Nanobody variants against a MarR family protein

The target is a MarR family protein from Lactobacillales.

Target sequence: MSNLTQEWLNRTREQKKNLELLETRLIEESNITLNEYYVLYFLNISEEKEMRLNDLQLEIGLSQSAMSRMISRMENKNCSLIERHCCMTDRRGIYIGITKSGFLKLKSSQKIVDSIVRKFLN

Starting nanobody (VHH) sequence: QVQLQESGGGLVQPGSSLRLSCAASGFTFSHSQMHWVRQAPGKGPEWVSIINGDGTETNYATSVKGRFSISRDNPSKTLYLQMNSLRPEDSAVYYCAREQFYDKRLSEDLEDLDYRGQGTQVTVSS

Computed backbone of the complex, before any changes:
């Protein structure tokens, strides 16, 4: 007998376990959270390697306050992973750009993500 | 899409001056640190100069310091290189380049530069 709630729980439980494993490994091995990894990922794939803060927030899906705290933490690491810029021609625009250190962190973290995600997709 | 187009090169005599231009589009020009890099035939690329996004900080290779001046006009999205007292060893194809990353510190590193133009030829001969 099929139950939509039970099918939903079956699908989402495995994904939740996988996300928890992935974030645990990222914190242990790269000292970043999964959302911080996503910030670096989105900045890197953007054509200019920068995004408006509001656009980045939409991609990540955090509240404004959680996003602000995360961005500040990423700027204040021993090697800044990102930099913010105020647009001189757009007085309301805040842009977030990826640094060289952020790119290197992304690449090393991506190896961890790929090794774990490959197991999930098989 | 990032686009860079260099112009202003030519054949000149030693001691002459030239001003190179680089027209930029497809990115927020004022956010990017910009470089001039040159490549003579049979040689590897040589870093020439860097300017930060708002134009307040610059640096130069020792071989051109005092003779070359980098500048930018952010409203027109144009980068410049004023080259004075040109010498035969300055002969090269000159490229402007955009930094791929948004570090604030000025760097001479060539590996992370984004080159999109064909360059402009500068030839200095008597």
């Amino acid at each position: 007998m099929s139950n939509l709630t039970q099918e939903w729980l079956n699908r989402t439980r495995e994904q939740k376990k996988n996300l928890e494993l992935l974030e645990t490994r990222l914190i242990e091995e790269s000292n970043i959270t999964l959302n911080e990894y996503y910030v670096l990922y989105f900045l890197n794939i953007s054509e200019e390697k920068e995004m408006r803060l509001n656009d980045l927030q939409l991609e990540i899906g955090l509240s404004q306050s959680a996003m602000s705290r995360m961005i500040s933490r990423m700027e204040n690491k021993n090697c800044s992973l990102i930099e913010r810029h105020c647009c001189m021609t757009d007085r309301r625009g805040i842009y977030i750009g990826i640094t060289k250190s952020g790119f290197l962190k992304l690449k090393s973290s991506q190896k961890i993500v790929d090794s774990i995600v490959r197991k999930f997709l098989n | 899409q990032v686009q860079l187009q260099e112009s202003g090169g030519g054949l000149v005599q030693p001691g002459s001056s030239l001003r190179l231009s680089c027209a930029a589009s497809g990115f927020t020009f004022s956010h990017s640190q910009m470089h001039w890099v040159r490549q003579a035939p049979g040689k590897g690329p040589e870093w020439v100069s860097i300017i930060n996004g708002d134009g307040t900080e610059t640096n130069y290779a020792t071989s051109v310091k005092g003779r070359f001046s980098i500048s930018r006009d952010n409203p027109s999205k144009t980068l410049y290189l004023q080259m004075n007292s040109l010498r035969p060893e300055d002969s090269a194809v000159y490229y402007c380049a955009r930094e791929q990353f948004y570090d604030k510190r000025l760097s001479e590193d060539l590996e992370d530069l984004d080159y999109r133009g064909q360059g402009t030829q500068v030839t200095v001969s008597s």

Every structure here, and every gain, loss or tie in binding, is computed rather than measured.

Round 1. In this binder, Y102F is predicted to leave binding about the same. Tyr102, in CDR3, lies against the target's Lys49, Glu50, His85 and Gly97 and hydrogen-bonds to the backbone of its Glu48. Phenylalanine keeps the packing and a backbone-to-backbone hydrogen bond with target Ile98, but lacks the hydroxyl for the Glu48 bond. The binder's Phe101 also loses touch with target Lys49. These losses appear to cost little, and the starting design remains the running best.

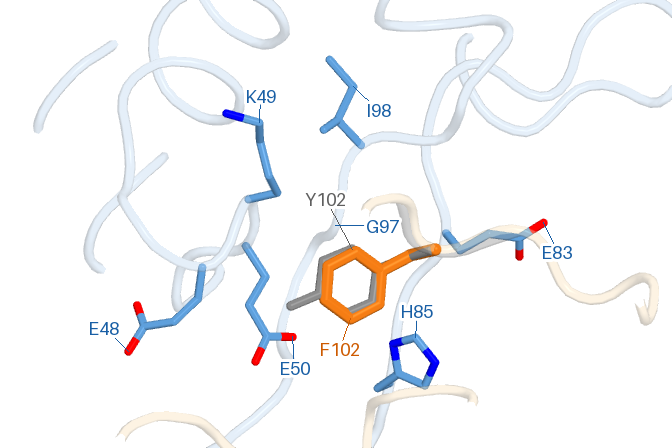
Y102F, with the old side chain in gray, the new one in orange and target residues, including Glu48, Lys49, Glu50 and His85, in blue. Throughout, dashed lines are the polar contacts of just the one model drawn; the text counts only contacts that most of the models share.

Round 2. The expected effect of Y102H on affinity is beneficial. Like tyrosine, histidine bonds to the backbones of target Glu48 and Ile98 and rests against Lys49, Glu50 and Gly97. It adds hydrogen bonds to the target's Lys49 backbone and to His85. A smaller ring whose nitrogens can donate or accept hydrogen bonds probably suits this polar site better than either tyrosine or phenylalanine. Y102H is carried forward.

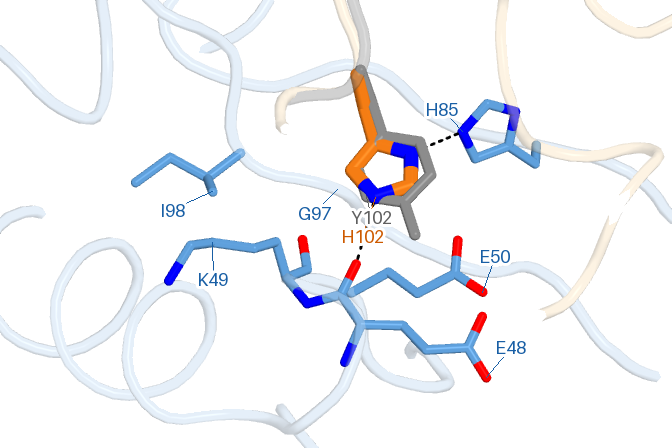
Y102H among target residues Glu48, Lys49, Glu50, His85, Gly97 and Ile98.

Round 3. F101L seems to hurt predicted binding severely. In the running best, Phe101 of CDR3 nestles against the target's Lys49, Thr99, Lys100 and Phe103. With leucine, the binder cannot be placed reliably, so there are no new contacts to compare. Leucine is also hydrophobic, which suggests that the site needs the size or flat face of the ring as well. Phe101 stays.

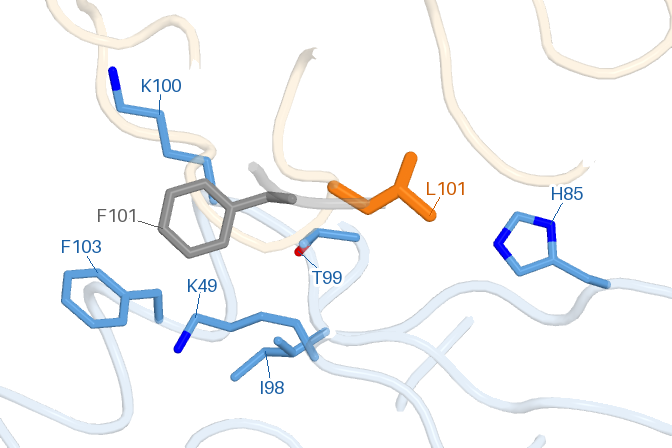
F101L laid onto the earlier design's pose, with target residues including Lys49, Thr99, Lys100 and Phe103.

Round 4. Per the model, H31D probably lowers affinity for the target a great deal. His31, in CDR1, hydrogen-bonds to target Glu50 and packs against Glu50, His85 and Tyr95. The aspartate variant has no trustworthy bound arrangement. A likely reason is that it removes the ring and sets a negative charge beside the negative Glu50. The edit is dropped.

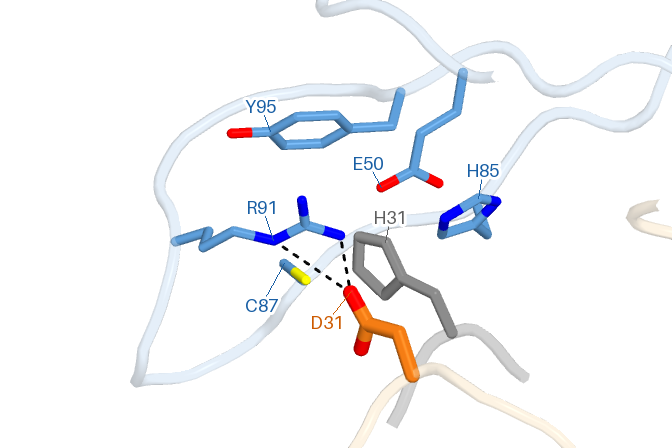
H31D with target residues including Glu50, His85 and Tyr95.

Round 5. Under T28I, the interface with the target is predicted to become stronger. Thr28, in CDR1, hydrogen-bonds to target Glu48. Isoleucine gives up that bonding and leans on target Tyr95, while the binder's Arg98 gains a salt bridge to Glu48. The benefit may come from nonpolar packing against the aromatic ring, from the glutamate's new charged partner, or from both. T28I joins Y102H in the running best.

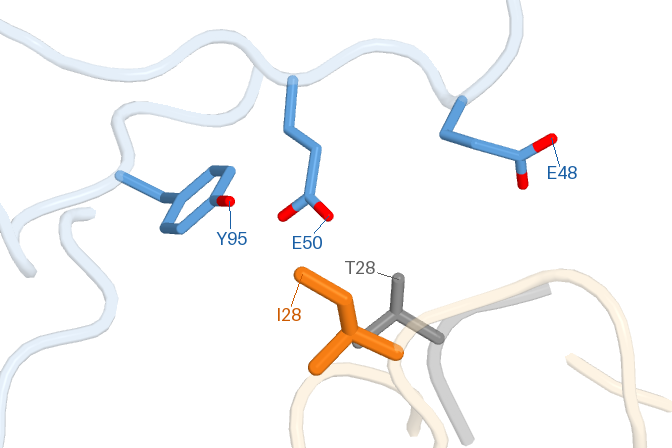
T28I beside target Glu48, Glu50 and Tyr95.

Round 6. In this binder, K104S reduces predicted binding. Lys104, in CDR3, lies against target Glu83 and hydrogen-bonds to the backbone of target Arg84. Serine trades these for a hydrogen bond to Glu83. Nearby, target Lys49 loses both its packing with binder Phe101 and its backbone bond with binder His102. A long, positive side chain probably seats the loop better beside the acidic Glu83, and Lys104 is kept.

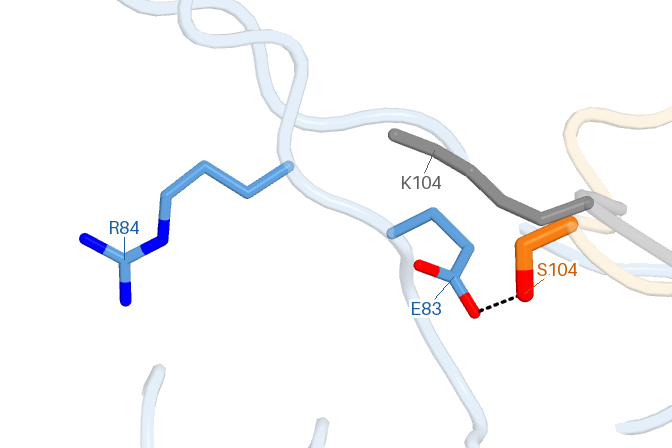
K104S next to target Glu83 and Arg84.

Round 7. No real effect on affinity is expected from F27L. In the running best, Phe27 of CDR1 only grazes target Glu48, and leucine does the same. The swap that is so costly at binder position 101 is tolerated here, presumably because this ring has so little contact to lose. The running best keeps Phe27.

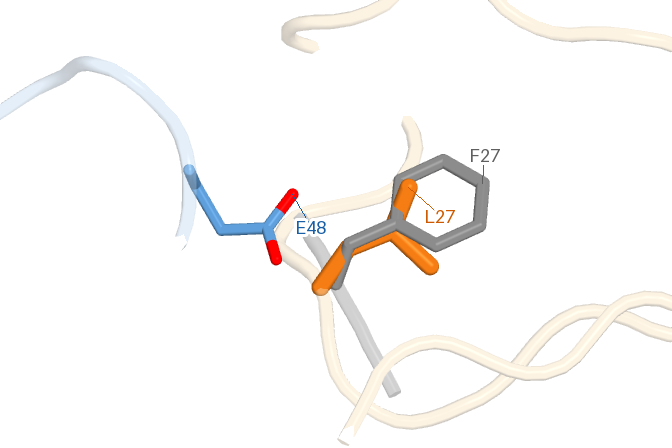
F27L shown with target Glu48.

Round 8. S32R seems to help binding in the prediction. Ser32, in CDR1, has no lasting contact with the target. Arginine reaches target Glu48, forming a salt bridge with its side chain and a hydrogen bond to its backbone. Elsewhere, binder Asp109 gains a salt bridge to target Lys100. Length and positive charge together plausibly turn an idle position into a useful one. The running best now carries T28I/S32R/Y102H.

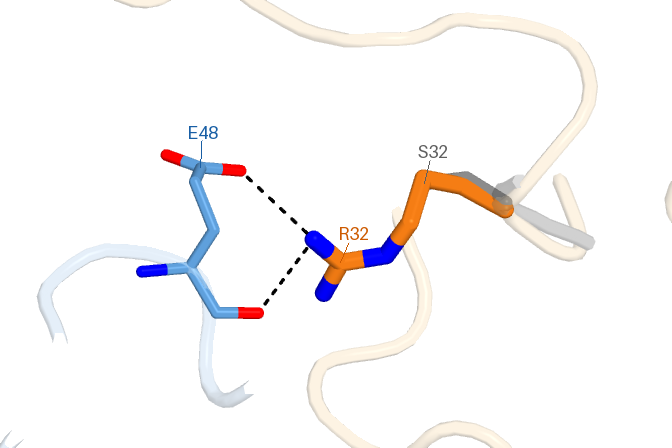
S32R shown with target Glu48.

Round 9. According to the model, D103S probably lowers affinity for the target. Asp103, in CDR3, sits against target Thr99 and hydrogen-bonds to the backbone of target Lys100. Serine loses that bond and only brushes Thr99. Binder His102 picks up contact with target Glu83, but apparently this does not compensate. Aspartate's carboxylate, a good acceptor for a backbone NH, likely fits where the shorter serine falls short. Asp103 is retained.

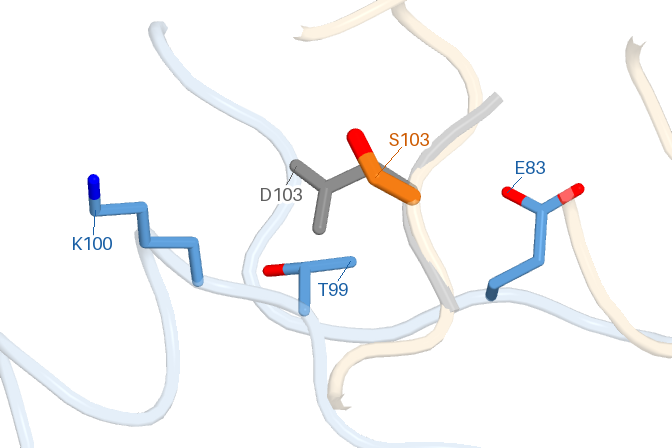
D103S with target Glu83, Thr99 and Lys100.

Round 10. With R32Q, the modelled interface becomes weaker. Glutamine makes only glancing contact with target Glu48, where Arg32 has a salt bridge and a backbone hydrogen bond. Binder Phe101 also loses contact with target Lys49, and binder Asp109 its bridge to target Lys100. Since glutamine is fairly long and polar but neutral, arginine's charge or extra reach seems to be what counts. Arg32 stays.

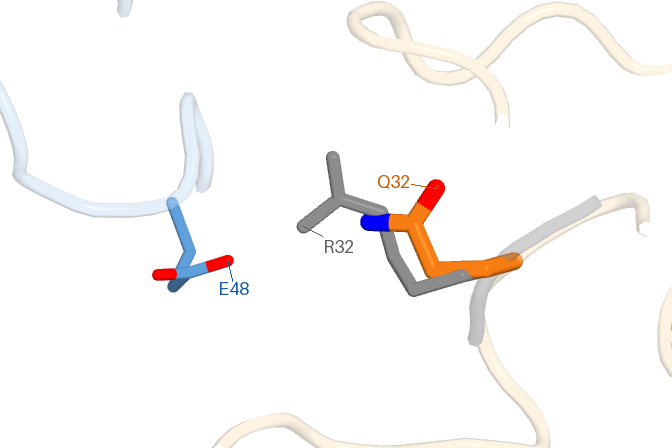
R32Q shown with target Glu48.

Round 11. In this binder, F101N sharply reduces predicted binding. The edit removes the ring that contacts the target's Lys49, Thr99, Lys100 and Phe103, and no dependable placement of the binder emerges. A small polar amide is probably a poor partner for an aromatic ring and the hydrocarbon stems of lysines. The running best is unchanged.

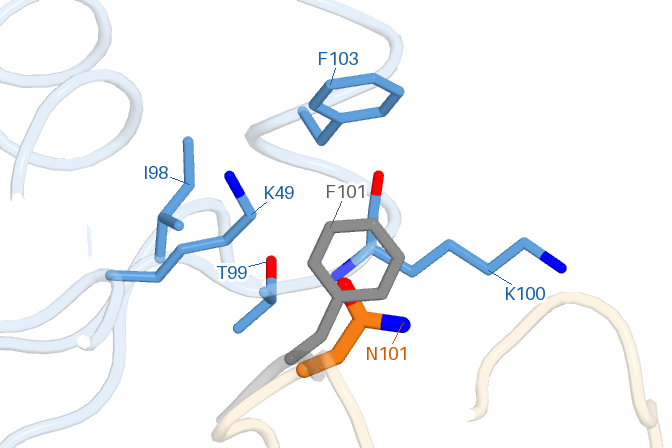
F101N laid onto the earlier design's pose, with target Lys49, Ile98, Thr99, Lys100 and Phe103.

Round 12. The computed effect of R32V on affinity is detrimental. Valine, short and nonpolar, loses arginine's bonds to target Glu48 and finds no stable contact of its own. The bond from binder His102 to the target's Lys49 backbone also goes, as does the bridge from binder Asp109 to target Lys100. Serine, glutamine and valine all trail arginine, consistent with a need for a long, positive side chain. The edit is not kept.

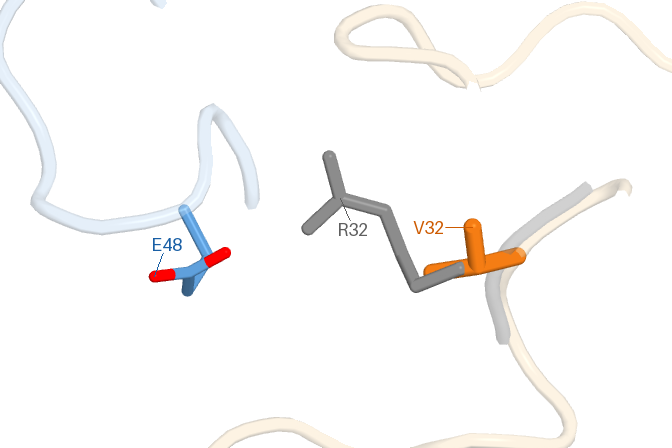
R32V shown with target Glu48.

Round 13. Q100D seems not to matter for predicted binding. Gln100, in CDR3, rests against target Lys49, whereas aspartate hardly reaches it and forms no salt bridge despite the opposite charge. Binder Asp109 also loses its bridge to target Lys100 without evident cost, which hints that this bridge is dispensable. The running best retains Gln100.

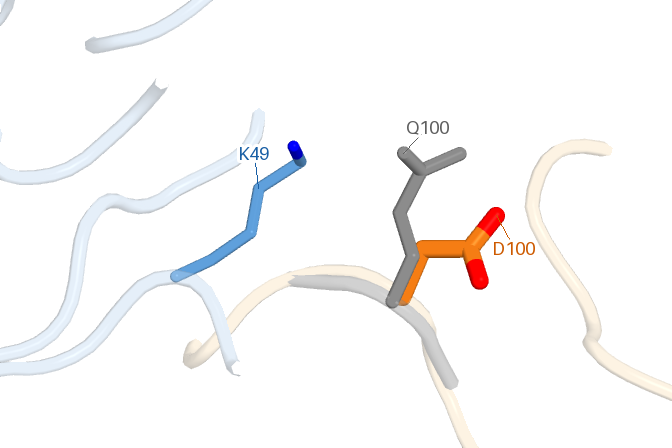
Q100D beside target Lys49.

Round 14. Per the model, R105P probably lowers affinity for the target. Neither arginine nor proline at this CDR3 position holds a steady contact with it, so direct contacts do not explain the result. However, binder His102 loses its bond to the target's Lys49 backbone, and binder Lys104 its packing against target Glu83. Proline restricts the backbone and lacks an amide hydrogen, so it may distort the loop that presents these neighbours. Arg105 stays.

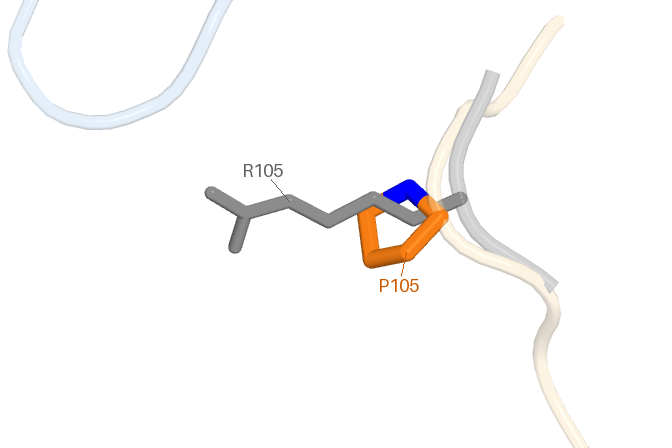
R105P, with no target residue close enough to be drawn.

Round 15. Under D109W, the interface is expected to become much weaker. Asp109, in CDR3, forms a salt bridge with target Lys100, and the tryptophan variant cannot be positioned with confidence. Losing the bridge is unlikely to be the whole cause, because it also disappears in round 13 with little effect. The bulky indole may instead crowd the interface or reshape the loop. The edit is discarded.

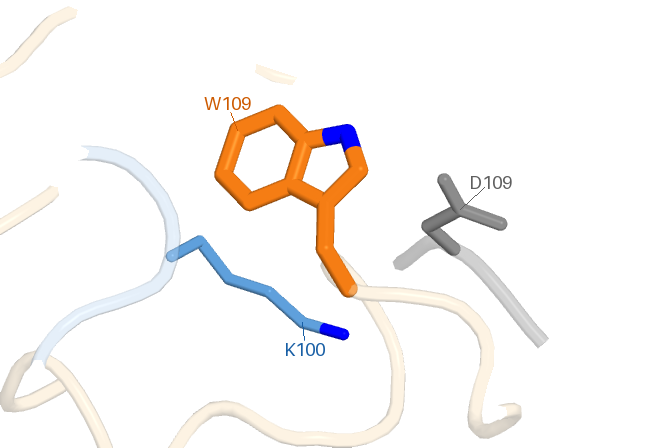
D109W shown with target Lys100.

Round 16. In this binder, F101V greatly reduces predicted binding. Valine still touches target Thr99 and Lys100 and adds Ile98, but loses the ring's contacts with target Lys49 and Phe103. Binder His102 also loses its bond to the Lys49 backbone. Taken with leucine and asparagine, this suggests that smaller, non-aromatic side chains cannot span the patch. Phe101 is kept.

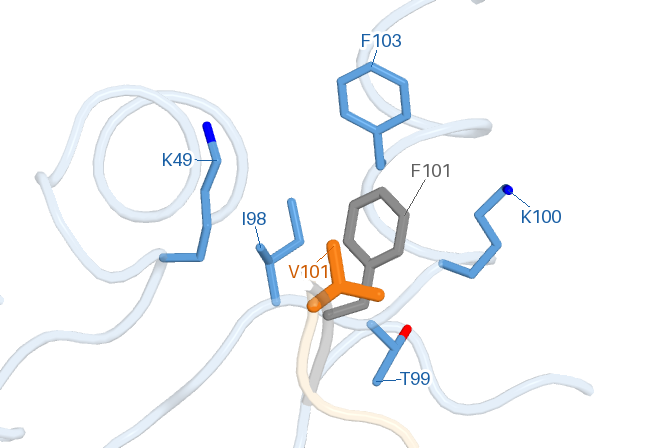
F101V among target Lys49, Ile98, Thr99, Lys100 and Phe103.

The best design overall is T28I/S32R/Y102H, the running best since round 8. It is predicted to bind far better than the starting design, and its interface is modelled with confidence.

Final sequence: QVQLQESGGGLVQPGSSLRLSCAASGFIFSHRQMHWVRQAPGKGPEWVSIINGDGTETNYATSVKGRFSISRDNPSKTLYLQMNSLRPEDSAVYYCAREQFHDKRLSEDLEDLDYRGQGTQVTVSS

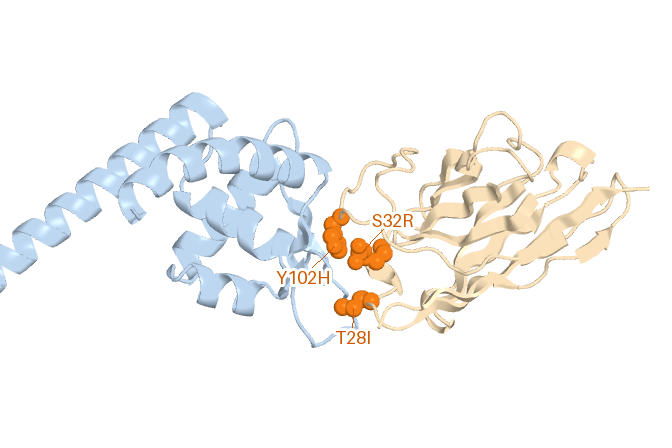
The whole final complex, with the target in pale blue, the binder in pale orange and the side chains changed by T28I/S32R/Y102H as orange spheres.

For this target, the predictions favor an interface built around binder positions 101 to 104 in CDR3. Position 101 does best with the aromatic ring of phenylalanine, spanning the target's Lys49, Thr99, Lys100 and Phe103. Position 102 accepts each ring tried but prefers histidine, which hydrogen-bonds to the target's backbone and to its His85. Aspartate at 103 and lysine at 104 each reach the target's backbone, and each outperforms serine.

In CDR1, the predictions favor histidine at 31 against target Glu50, His85 and Tyr95, a nonpolar isoleucine at 28 against Tyr95, and a long, positive arginine at 32, which joins binder Arg98 in pairing with target Glu48. Binder Asp109 and Asp112 supply the reverse pairing with target Lys100, although Asp112 is untested. Binder positions 27 and 100 tolerate the one edit tried at each.

The predictions weigh most heavily against a smaller, non-aromatic residue at binder position 101, aspartate at 31 and tryptophan at 109. They also disfavor the neutral side chains tried at 32, and proline at 105, where a residue with no steady target contact may still shape the loop that carries the interface.